Designing a minibinder against a PaaI family thioesterase

The target is a PaaI family thioesterase from a Nitrospinota bacterium.

Target sequence: MSRSWTREEVERVFQARWQGNFNDLLGFEVLEAAEGFARVAMPVEPRLHQPFGIVHGGALASLADTVGGVGSFVSHPVGTELVTVEMKINFVRPVKEGTLVGEAKALHLGRKTSVWEIRILDDAERLICFASATYMVIKEA

Starting minibinder: PRVMIIIEADDADDADARPRRFILIGNGKNPRIPLRAELRRLRERLEAAGARNLRIDAVFDDASDEDRRAVREFERELRRR

Every structure and outcome here reflects how a prediction model sees the interface, and none comes from a lab measurement.

1. What does R45H do in the binder's first helix? It is predicted to weaken binding, so the starting design remains the parent. Arginine forms a salt bridge with target E32 and rests against target F37. Histidine still reaches both, but offers the glutamate only a hydrogen bond. The shorter, mostly neutral side chain is probably a poorer match for that negative charge.

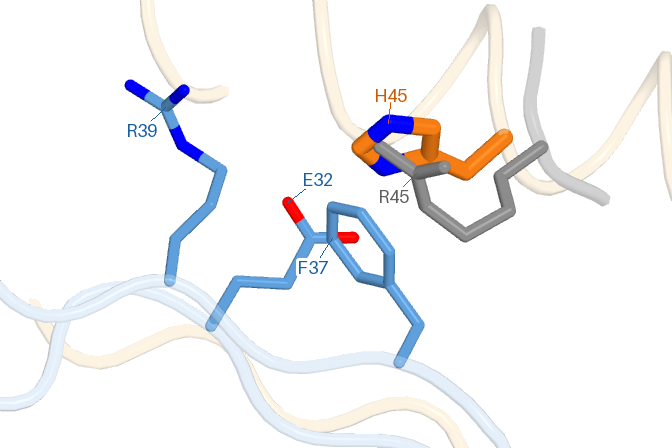
R45H beside target E32, F37 and R39, with the old side chain in gray, the new one in orange and target residues in blue. These views use one predicted model apiece and draw its polar contacts as dashes; a bond that most other predictions lack is treated as absent in the text.

2. How does F22Y+L42F fare? Predicted affinity is higher, and this design becomes the parent. On the binder's second strand, tyrosine meets target A34 just as phenylalanine does. In the first helix, leucine only grazes target E32, whereas the larger phenylalanine settles against it. That fuller packing may be the benefit, though neither substitution is tested alone.

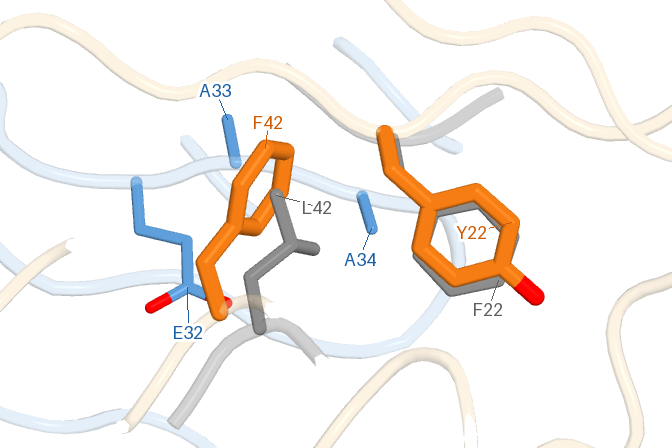
F22Y+L42F with target E32, A33 and A34.

3. What happens with R21V+Y22L on the second strand? The pair is predicted to impair binding. Binder R21 hydrogen bonds to target S4 and the backbone of target W5, while valine can only lean on the tryptophan. Leucine keeps the contact with target A34. The lost hydrogen bonds are a plausible cause, but removing the aromatic ring could also matter.

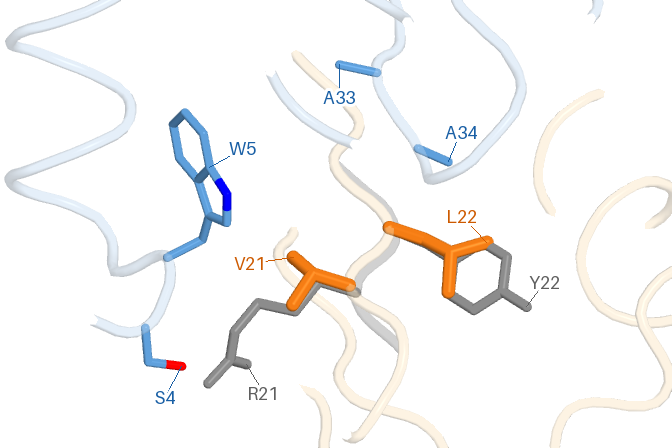
R21V+Y22L with target S4, W5, A33 and A34.

4. What about L24H+R45H? This is a far poorer predicted binder, and the model cannot place it reliably. In the parent, binder L24 brushes target L31 and E32, and binder R45 pairs with that same glutamate. R45H is already unfavorable in the starting design, and a polar residue at binder position 24 may add to the cost.

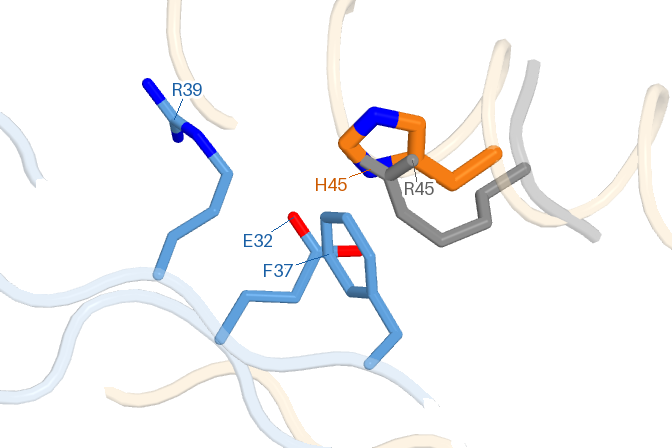
The R45H substitution with target E32, F37 and R39.

5. Where does E8D+P19K+N30Y lead? Predicted affinity is much lower. Neither D8 nor K19 of the binder holds a lasting contact. Binder N30 hydrogen bonds to target T99, while tyrosine instead bonds to target E29 and lies against target A41 and P43. Binder K29 gains a salt bridge to target E29, but binder R32 loses its packing with target G98 and T99. The new contacts may be a poor trade for the loop's original grip.

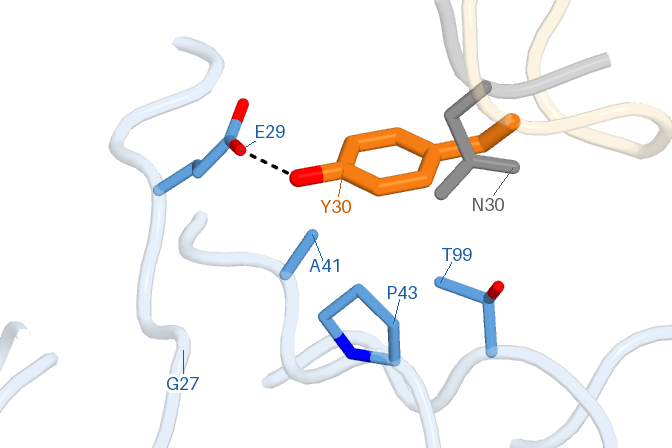
N30Y with target G27, E29, A41, P43 and T99.

6. What is the effect of E38G in the first helix? It is predicted to weaken binding. Glycine gives up the salt bridge to target R39, and binder F42 and R45 stop pressing against target E32. Glycine also tends to destabilize helices, so both the missing charge and a looser helix could contribute.

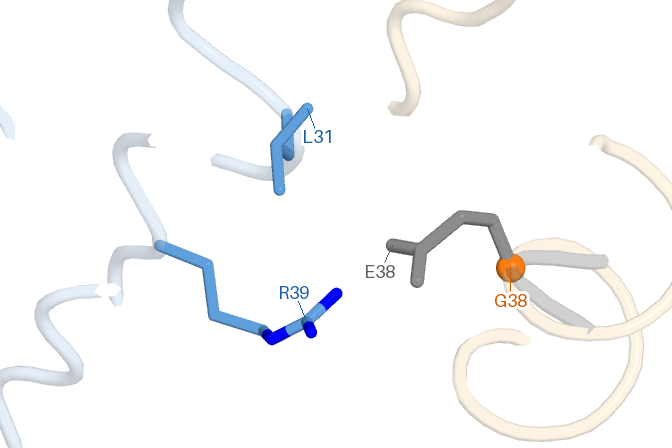
E38G with target L31 and R39.

7. How does I6V+R41Y compare with the parent? It is predicted to impair binding severely, leaving no dependable bound arrangement. In the parent, I6 on the first strand touches target R7 and V10, and R41 in the first helix forms a salt bridge with target E125. Valine has less reach and tyrosine has no positive charge, so either could be responsible.

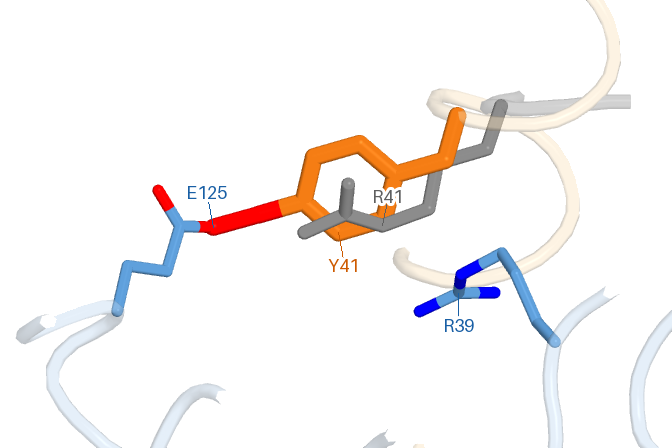
R41Y with target R39 and E125.

8. And I6M+R45Q? Predicted affinity is far lower, and the binder's position becomes uncertain. Glutamine cannot reproduce the salt bridge from binder R45 to target E32, which fits the R45H result. Methionine also replaces a branched, strand-favoring residue next to target R7 and V10, so charge may be only part of the explanation.

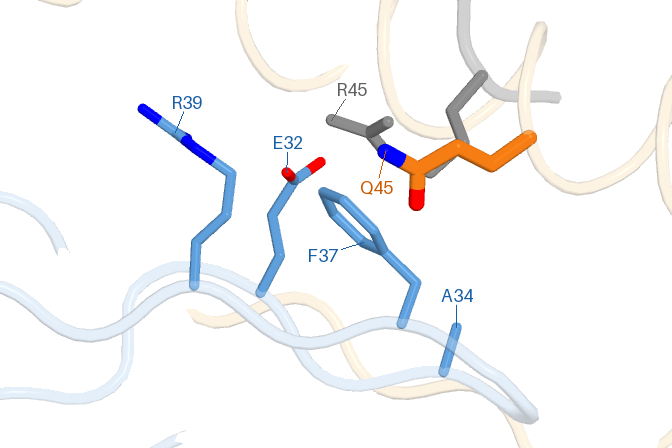
R45Q with target E32, A34, F37 and R39.

9. What comes of R20E+R21Y on the second strand? The design is a much poorer predicted binder, with no trustworthy placement. Binder R20 forms a salt bridge with target E35 in the parent, and a glutamate there would be expected to repel it. Tyrosine may also forfeit the hydrogen bonds that binder R21 makes to target S4 and W5.

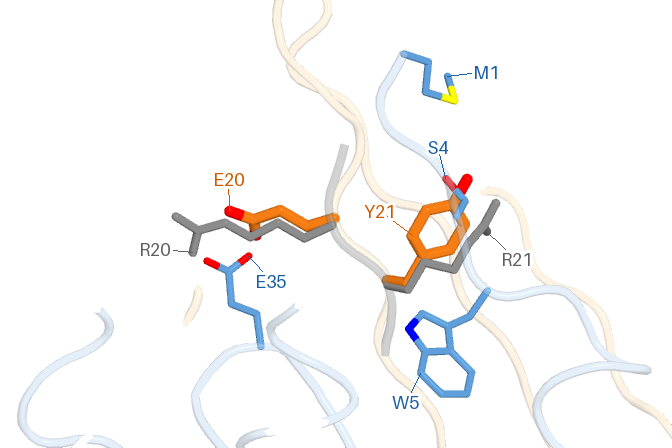
R20E+R21Y overlaid on the parent's pose, with target M1, S4, W5 and E35.

10. What does V59S do on the third strand? It is predicted to strengthen binding and is carried into the new parent. Valine simply rests against target R7, whereas serine keeps that contact and adds a hydrogen bond. A small hydroxyl seems a good partner for the arginine's polar tip. Elsewhere, binder P1 picks up target E11, and binder I6 trades target V10 for T6.

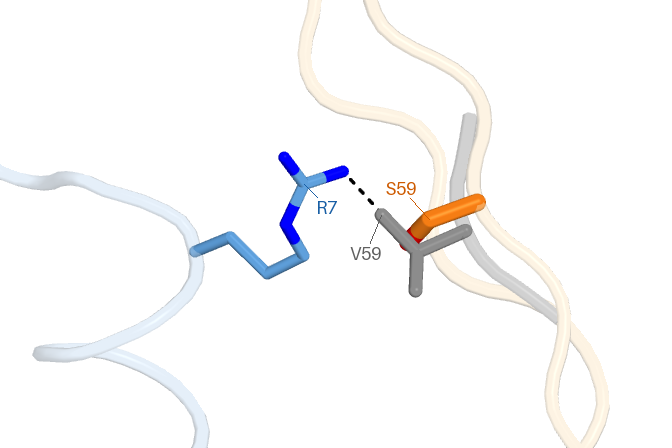
V59S with target R7.

11. How does Y22V+I25A+N27D turn out? Predicted affinity is much lower, and the model settles on no reliable complex. In the parent, binder I25 sits against target V10 and V30 while its backbone bonds to target L31. Alanine would remove much of that hydrophobic contact. Aspartate puts a negative charge where binder N27 bonds to target E29, and valine removes the ring beside target A34. Their separate costs are unknown.

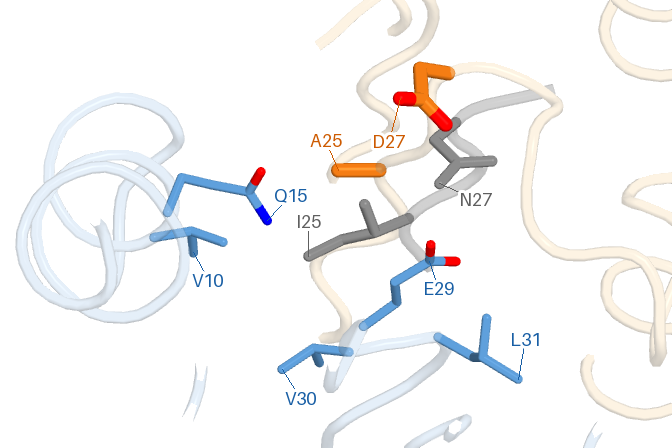
I25A+N27D overlaid on the parent's pose, with target V10, Q15, E29, V30 and L31.

12. What follows from A17P+L24F+K29R? Predicted affinity is about the same, and the parent stays. Binder loop positions 17 and 29 have no persistent target contact before or after. Phenylalanine, like leucine, only skims target L31 and E32. The hydrogen bond from binder N27 to target E29 disappears without an evident net cost.

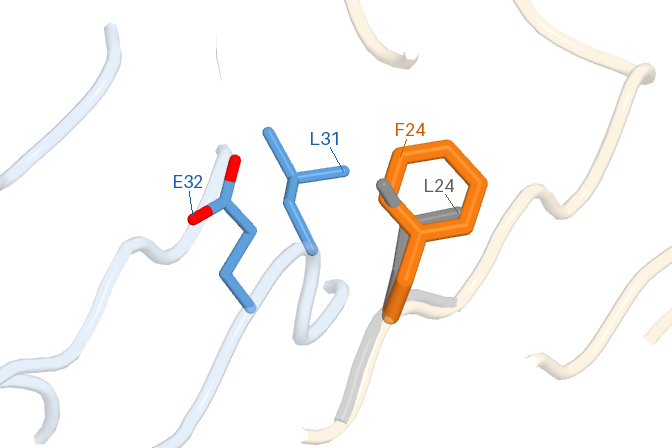
L24F with target L31 and E32.

13. What about R41Q+R45M+A58N? It is predicted to weaken binding greatly, and the binder cannot be positioned with confidence. Binder A58 has no regular partner on the target, but the two arginines form salt bridges with target E125 and E32. Neutralizing both is the likeliest explanation, consistent with earlier designs that replace either one.

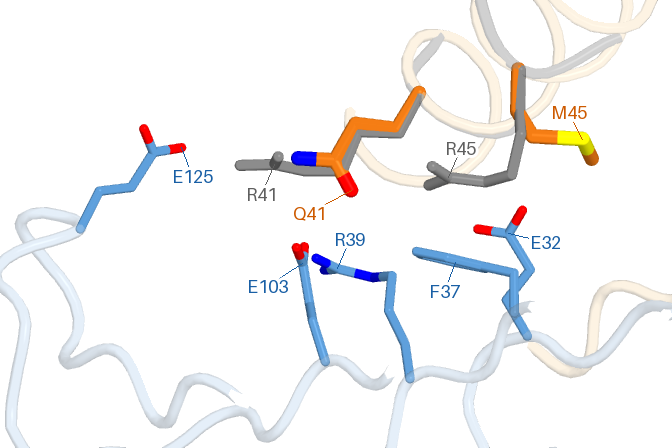
R41Q+R45M overlaid on the parent's pose, with target E32, F37, R39, E103 and E125.

14. How does G26H+D62G+D67S fare? It is a better predicted binder and becomes the parent. The substitutions lie in the second strand, a loop and the second helix, respectively, and none of these positions consistently touches the target before or after. Binder R45 loses its packing against target E32 but keeps the salt bridge. The contacts do not explain the gain.

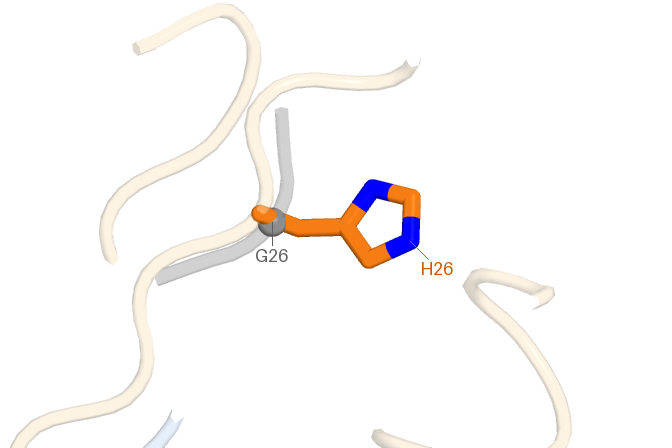
G26H, with no target residue near enough to be drawn.

15. What happens with N27I, in the loop after the second strand? Predicted affinity is lower. Asparagine hydrogen bonds to target E29, while isoleucine finds no stable partner. Binder R2 gains a salt bridge to target E11 as binder P1 and I6 lose contact with target E11 and T6. Design 12 loses the same hydrogen bond with little effect, so these shifts, or a greasy residue in a polar spot, may matter more.

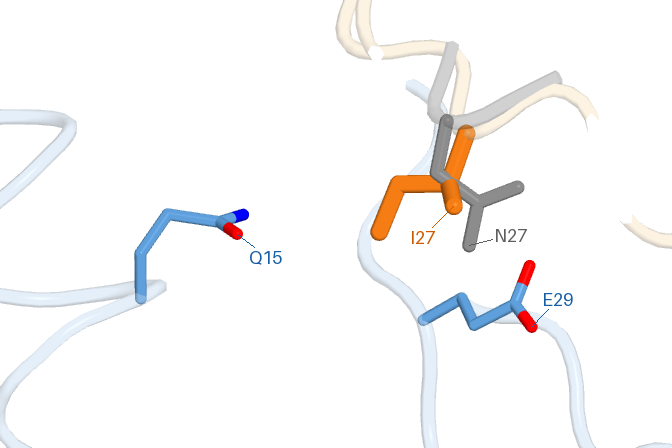
N27I with target Q15 and E29.

16. What is the effect of S59Y? Predicted binding is essentially unchanged, so serine stays. Tyrosine lies against target R7 without serine's hydrogen bond. Aromatic rings often pair well with arginine, which may make up the difference and suggests there is more than one way to engage this residue.

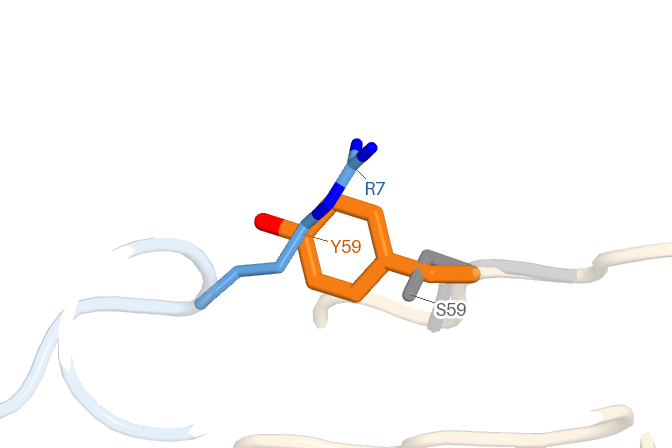
S59Y with target R7.

17. Where does I25Y+N27K+R32Q lead? It is predicted to impair binding and is not kept. Tyrosine preserves the backbone bond to target L31, but touches target Q15 in place of V10 and V30. Lysine meets target E29 without a hydrogen bond, and glutamine exchanges the salt bridge with target D123 for hydrogen bonding to target T99. Lost hydrophobic packing and lost charge pairing are both plausible causes.

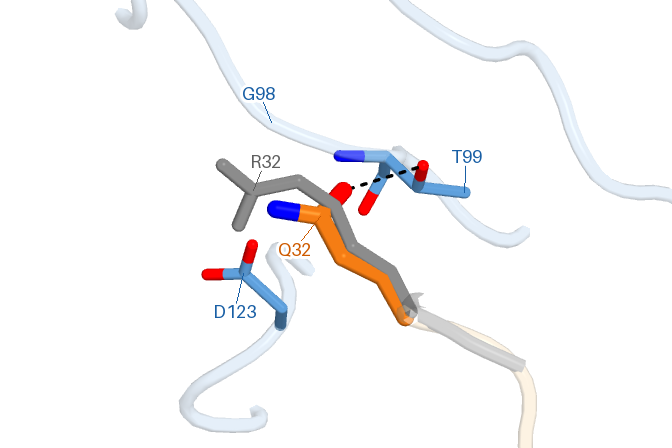
R32Q with target G98, T99 and D123.

The best overall is design 14, which carries F22Y+G26H+L42F+V59S+D62G+D67S. It is a far better predicted binder than the starting design, and its interface is modelled with confidence.

Final sequence: PRVMIIIEADDADDADARPRRYILIHNGKNPRIPLRAELRRFRERLEAAGARNLRIDASFDGASDESRRAVREFERELRRR

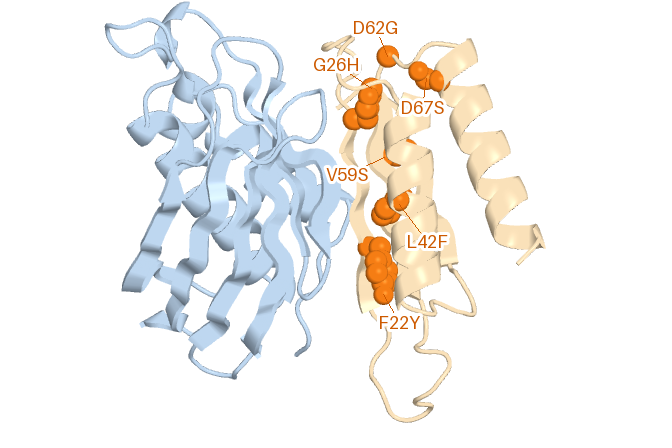
The whole final complex, with the target in pale blue, the binder in pale orange and side chains that differ from the start as orange spheres.

What does this target want from a binder? The predictions favor a strand that pairs with the target's own, with binder I23 and I25 bonding to the backbone of target A33 and L31. Their hydrophobic side chains join binder M4 around target V10. In the following loop, polar N27 and N30 and positive R32 on the binder suit target E29, T99 and D123.

Along the binder's first helix, the predictions favor complementary charges: E38 for target R39, R41 for target E125 and R45 for target E32. Single substitutions support E38 and R45, while R41 is only changed alongside other residues. Binder Y22 and F42 are favored as a pair, and serine or tyrosine at binder position 59 suits target R7.

The predictions argue against removing those helix charges or putting isoleucine at binder position 27. Less directly, because the evidence comes from combined substitutions, they also disfavor replacing binder R20 and R21, swapping I25 for a much smaller or bulkier side chain, and putting a large ring in place of N30.